# Substitutions in a minibinder against a YopX protein domain

A methionine, set in a loop just beyond a phenylalanine and a run of small residues, marks the site examined here on a YopX protein domain-containing protein from Lachnospiraceae. A 71-residue minibinder faced this site with its first and third helices.

Target sequence: MKKIVITRKKKFAGAMMPYWIVYQKTKAEFMSEFGLEGDVCNMSEAGFPIARLDVEELDRIGTRIMNGQTIELELADDISGLFVSTMDGYLSNEINADEYISSEKTVVINTKGGFKDLSHPVIE

Starting binder sequence: NKEDWYDIKVRYLRAEEAAENADDGDKAVKILEEALEKYSGNPKAKRYLETMIKFLKESVERKRKEKEAAQ

Structure prediction before any mutation:
Amino acid sequence: MKKIVITRKKKFAGAMMPYWIVYQKTKAEFMSEFGLEGDVCNMSEAGFPIARLDVEELDRIGTRIMNGQTIELELADDISGLFVSTMDGYLSNEINADEYISSEKTVVINTKGGFKDLSHPVIE
Amino acid sequence: NKEDWYDIKVRYLRAEEAAENADDGDKAVKILEEALEKYSGNPKAKRYLETMIKFLKESVERKRKEKEAAQ
């Protein structure tokens, strides 16, 4: 088991939205399994809300992190990929957790959008 | 129906503003409860709104406890 520290920046935009840190599946596997295509946070298509994912499913495959929260997560040694999902199916970029662990770096989750675009997670 | 979901998201943004900008958790809950009443006939919308109201109430309670602990 290996430990990684993750913080979600306290942001006004999306403050009430739970984020789920997903690491048991790659982002590509996750998108394929749930029928997701691209990032729908781009509001040129009128920002349709898509409640595509159930909270119970997300709780089973990911770890919830709320606005302003810092957590320590334990990962199996063979896990390297990590990203963030919302219940609407907005996904962050995927990072290599081993790079953060080896450099003793905290994973920082930011929130973008919240004006013309819906709020969505981004890993810095 | 796209128009219904757009209205739901607009109401959510108003609730978020009330809770975070105005620090008025009661107003935020009321906004979402009114949306739930309006859209309770749509099972997906109902489930979504009930879930968001739950998270909103938890967030409001957590914020209240943090304020009390800081005194």

All structures and changes in binding were computed, and none was measured. Each variant was made from, and compared with, the running best, initially the starting design. Substitutions always refer to the binder.

## K2G and E20H

In helix 1, Lys2 had no stable partner, while Glu20 lay against the target's Phe12 and Ala15. K2G with E20H probably made no difference to binding. His20 kept only the alanine contact and Gly2 grazed target Ala46, so little new surface appeared to be covered.

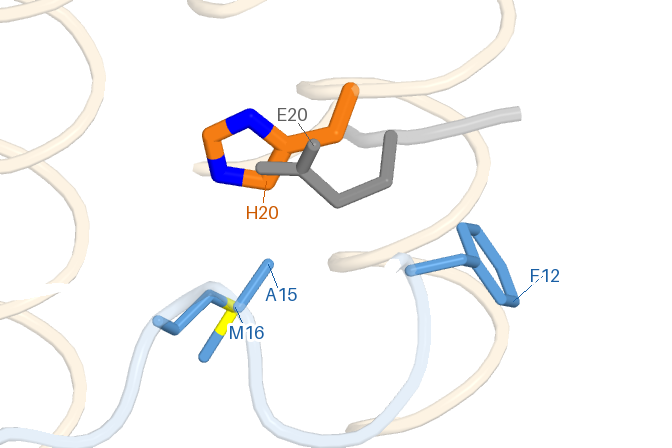
E20H near target Phe12, Ala15 and Met16, with the old side chain in gray, the new one in orange and target residues in blue. The close-ups each come from a single predicted structure, whose polar contacts are dashed; only those that persist from model to model count as bonds in the text.

## E20D and M52I

This variant shortened Glu20 and replaced Met52, which rested on target Met17 from helix 3. Its probable effect on binding was neutral. Asp20 only brushed the loop, Ile52 preserved the methionine contact, and binder Lys9 reached target Asp117. A branched hydrophobic residue seemed acceptable at position 52.

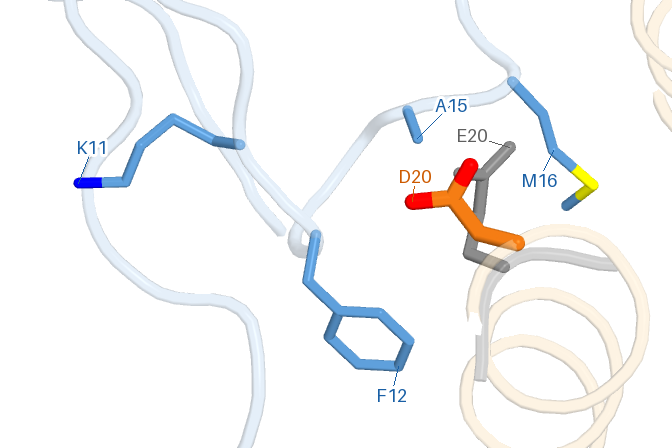
E20D beside target Lys11, Phe12, Ala15 and Met16.

## A15W and A19Q

The binder's Ala15 and Ala19, a turn apart in helix 1, both lightly touched target Met16. Following A15W and A19Q, the binder was predicted to bind more weakly. No reliable model of the complex emerged; tryptophan may have crowded the methionine, but neither substitution was tested alone.

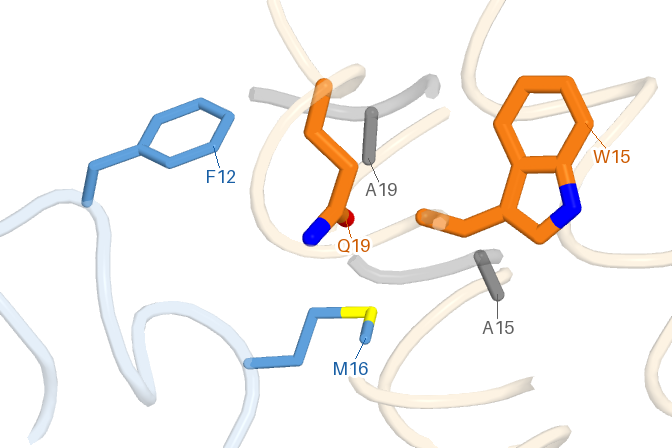
A15W and A19Q with target Phe12 and Met16.

## Y12M and A19V

Binder Tyr12 pressed against target Met16 and hydrogen-bonded to the backbone of Met17. When it was replaced along with Ala19, the prediction was unchanged binding. The new methionine and binder Ala15 both contacted target Met16, while Val19 found no partner. The tyrosine's hydrogen bond therefore looked dispensable.

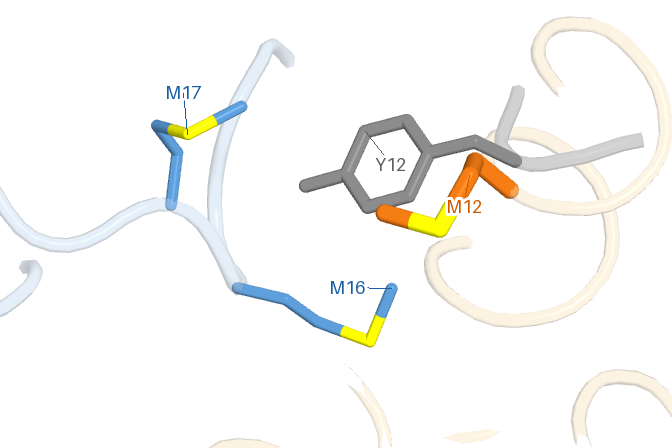
Y12M next to target Met16 and Met17.

## E17N and R62Q

Glu17 in helix 1 leaned on target Phe12, and Arg62 in helix 3 just reached target Met66. E17N with R62Q probably left binding as it was. Neither amide kept a stable contact, suggesting that the original ones had contributed little.

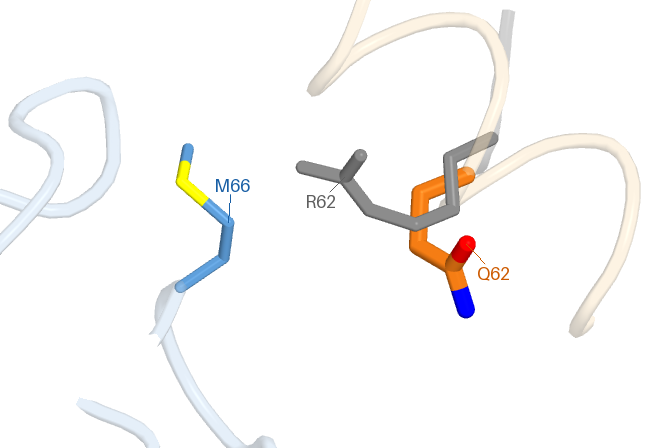
R62Q near target Met66.

## K2R and E16L

Unlike the unengaged Lys2, binder Glu16 hydrogen-bonded to the backbone of target Gly14 and Ala15 and lay against Gly14 and Met16. For K2R with E16L, the probable result was no change in affinity. Leu16 covered target Phe12, Ala15 and Met16, binder Arg2 and Trp5 met target Ala46, and binder Lys44 met target Ile50. This packing may have offset the lost hydrogen bonds.

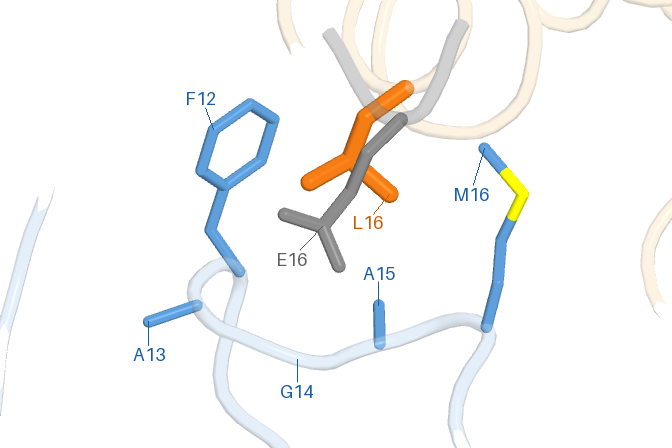
E16L along the target loop from Phe12 to Met16.

## K9R and Y48W

Lys9 in helix 1 skimmed target Leu118, as Tyr48 in helix 3 did target Asp88. Following K9R and Y48W, the binder was expected to bind about as strongly as before. Arg9 settled against target Met43 and Leu118, while Trp48 contacted target Met87 and hydrogen-bonded to Asp88. The added contacts did not explain the flat result.

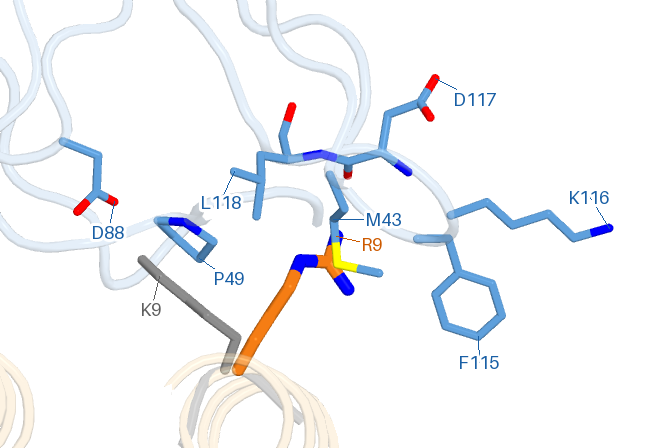
K9R amid target residues including Met43, Phe115, Asp117 and Leu118.

## K2F and Y12F

Phenylalanine replaced both the free Lys2 and Tyr12, the binder's link to the backbone of target Met17. The prediction showed no real effect on binding. Position 2 now touched target Phe48, and the ring at position 12 lay on target Met16 and Met17, again implying that the hydroxyl was unnecessary.

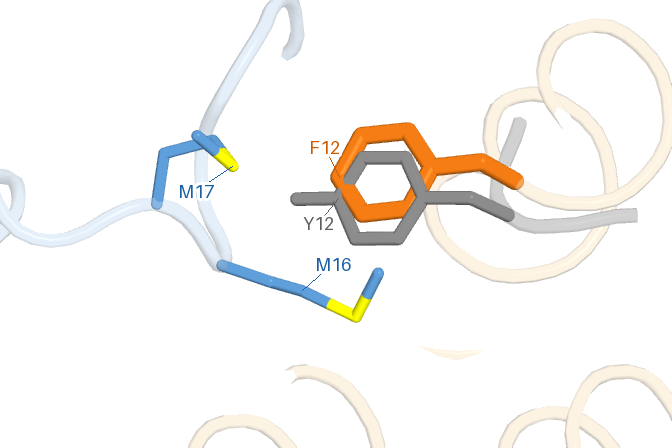
Y12F beside target Met16 and Met17.

## A19Y and E58V

Binder Ala19 and Glu58 made only glancing contact with target Met16 and Arg64, respectively. A19Y with E58V probably did not alter binding. Tyr19 spread over target Ala15 and Met16, and binder Ala15 also met that methionine, but Val58 was disengaged. A gain and a loss may have cancelled. The starting design remained the running best.

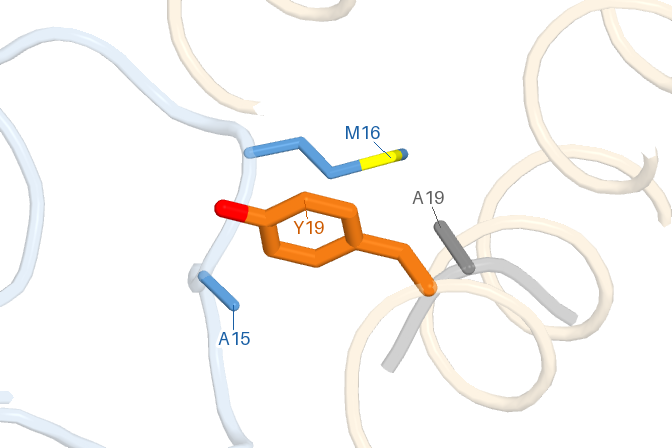
A19Y with target Ala15 and Met16.

## R47A and L56H

In helix 3, Arg47 had no lasting contact, whereas Leu56 sat against target Met16. The probable effect of R47A with L56H was impaired binding. The binder could not be placed with confidence. A polar histidine plausibly suited the methionine less well than leucine, although the loss of arginine could also have mattered.

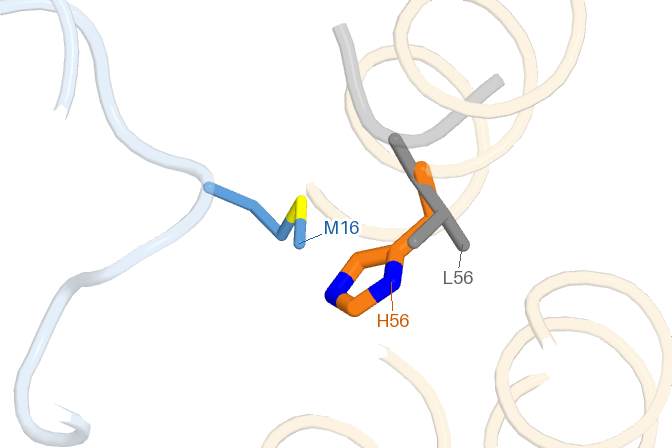
L56H near target Met16.

## A19F and F55L

Binder Ala19 lay at the fringe of target Met16, and Phe55 in helix 3 rested on target Pro18 and Val55. Following A19F and F55L, the binder was predicted to bind more strongly, and this variant became the running best.

Phe19 packed against target Met16, while Leu55 kept its predecessor's partners. Binder Lys9 and Ala15 gained contacts with target Phe48 and Met16, respectively, and Glu20 hydrogen-bonded to target Asn67. Fuller burial of the methionine may have helped, but Tyr19 had covered it without net benefit, so the smaller residue at position 55 could have mattered as much.

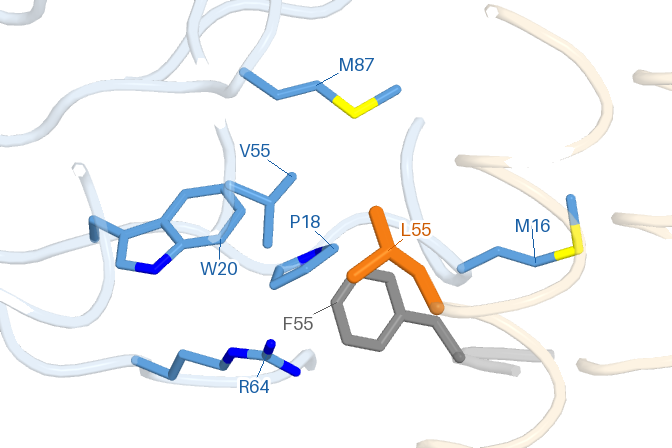
F55L among target residues including Pro18, Trp20 and Val55.

## K9A and E16D

Binder Lys9 now touched target Phe48 and hydrogen-bonded to the backbone of Phe115, while Glu16 still held the backbone of target Gly14 and Ala15. With both shortened, the prediction was reduced binding. Ala9 lost contact, whereas Asp16 bonded to the backbone of target Gly14, Ala15 and Met16 but no longer packed against the methionine. Lost reach at either position could have been responsible.

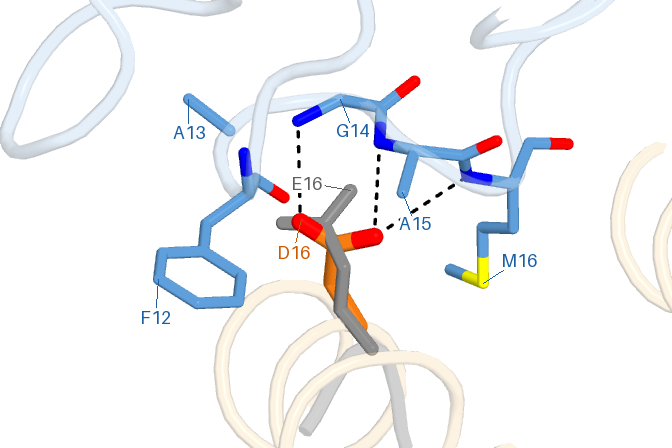
E16D beside target residues Phe12 to Met16.

## E16I and E17A

These substitutions removed neighbouring binder glutamates, Glu16 on the loop backbone and Glu17 on target Phe12. Together they probably impaired binding. Both new residues touched that phenylalanine, and Ile16 also met target Met16, but the backbone hydrogen bonds disappeared. So did the contacts of binder Glu20 with target Asn67 and binder Asn21 with target Phe12. Since leucine had been tolerated at position 16, isoleucine's branching near the backbone may have fitted poorly.

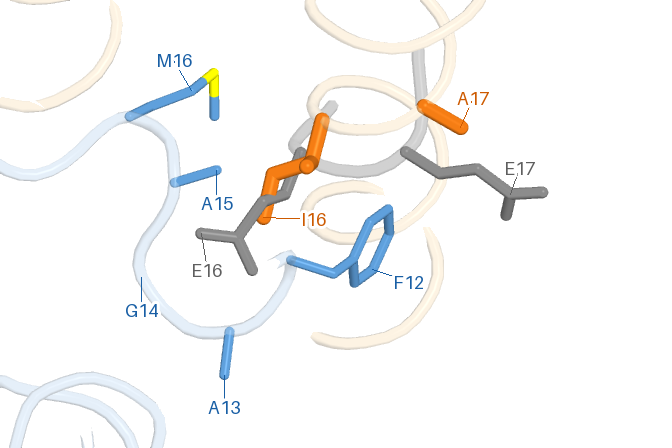
E16I and E17A along the target loop from Phe12 to Met16.

## E16M and T51Y

The loop-binding Glu16 was changed together with Thr51, which contacted target Met87 from helix 3. The probable result was a large loss of affinity. No dependable binding geometry was obtained, leaving the cause uncertain. Methionine could not reproduce the carboxylate's hydrogen bonds, and tyrosine may have been too bulky at position 51.

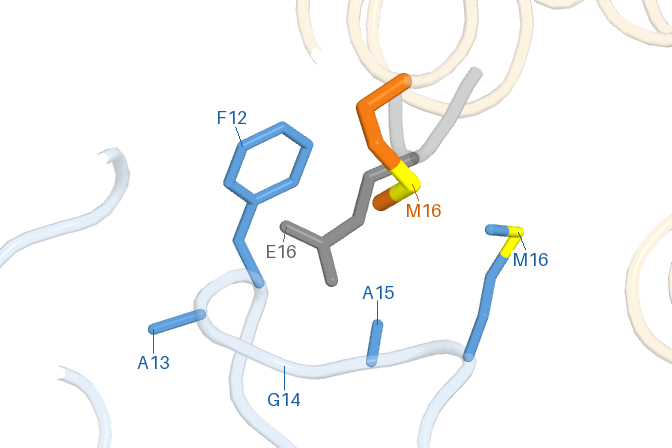
E16M with target residues Phe12 to Met16.

## K9R and R62F

Binder Lys9 engaged target Phe48 and Phe115, while Arg62 lay on target Met66, close to the like charge of target Arg64. Following K9R and R62F, the binder was predicted to bind far more strongly, and both were carried into the running best.

Arg9 hydrogen-bonded to the backbone of target Phe115 and Asp117 and touched Leu118, and Phe62 covered target Met66 and Gln69. Binder Phe19 also reached target Ala15, and Leu55 reached target Met17 and Trp20, although binder Lys44 lost a salt bridge to target Glu45. The gain plausibly combined backbone bonding, aromatic packing and relief of repulsion. Neither substitution could be credited alone, and earlier variants containing K9R or the charge-removing R62Q had been neutral.

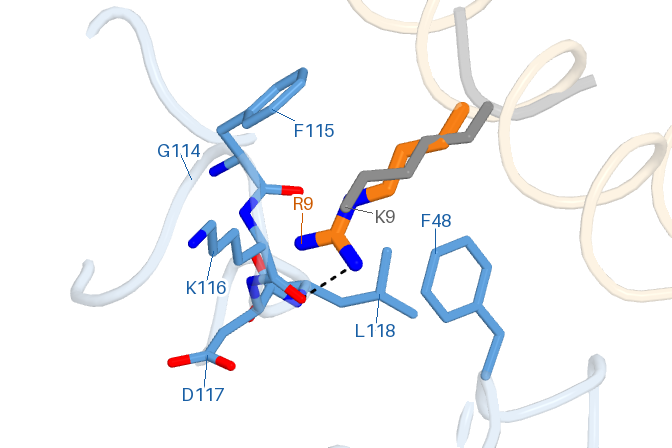
K9R near target Phe48 and the loop from Gly114 to Leu118.

## E20V and Y39H

Binder Glu20 rested on target Phe12 and Ala15, while Tyr39 in helix 2 had no consistent target contact. For E20V with Y39H, the prediction was enhanced binding, making this variant the running best. Val20 touched only the phenylalanine and His39 remained unengaged, while binder Glu16 and Asn21 stopped packing against target Gly14 and Phe12, respectively. A nonpolar neighbour may have suited the aromatic ring, but the contacts did not clearly explain the gain.

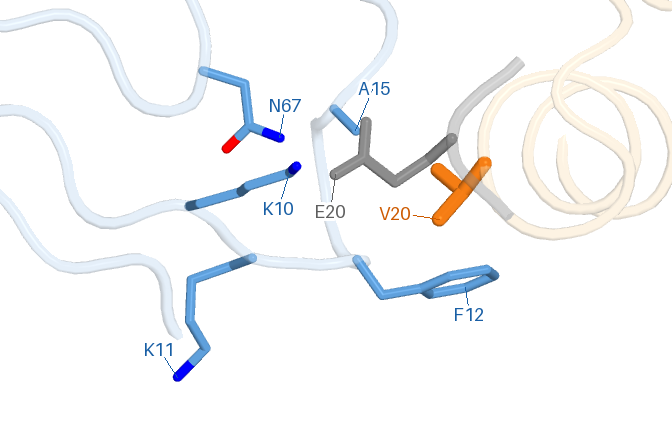
E20V beside target residues including Phe12, Ala15 and Asn67.

## The final design and the target's preferences

The best design overall carried K9R, A19F, E20V, Y39H, F55L and R62F. Its predicted binding was far better than that of the starting design, and its interface was modelled with confidence.

Final binder sequence: NKEDWYDIRVRYLRAEEAFVNADDGDKAVKILEEALEKHSGNPKAKRYLETMIKLLKESVEFKRKEKEAAQ

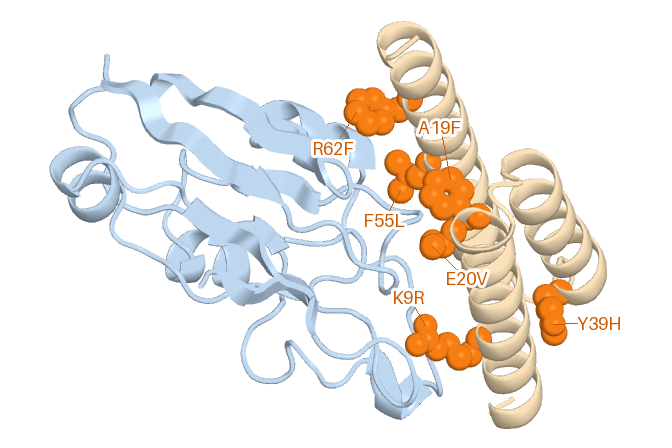
The final complex, with the target in pale blue, the binder in pale orange and side chains that differ from the start as orange spheres.

The predictions favored a hydrophobic enclosure for target Met16, formed by binder Tyr12, Ala15, Phe19 and Leu56, with Val20 against the nearby target Phe12. They also favored long polar side chains where target loops offered their backbone: Glu16 for target Gly14 and Ala15, and Arg9 for target Gly114, Phe115 and Asp117.

Along helix 3, the favored design placed an aliphatic Leu55 among target Met17, Pro18, Trp20, Val55 and Met87, and an uncharged aromatic Phe62 on target Met66 and Gln69. Binder Tyr48, Thr51 and Met52 also met Met87, while Trp5 in helix 1 covered target Phe48 and Ile50. Binder Glu58 formed a salt bridge with target Arg64, and Ser59 bonded to the backbone of target Met16.

Because substitutions came in pairs, the warnings apply to combinations. The predictions disfavored a bulky residue at binder position 15 with a polar one at 19, histidine at 56 with alanine at 47, and replacement of Glu16 alongside alanine at 9 or 17 or, most strongly, tyrosine at 51.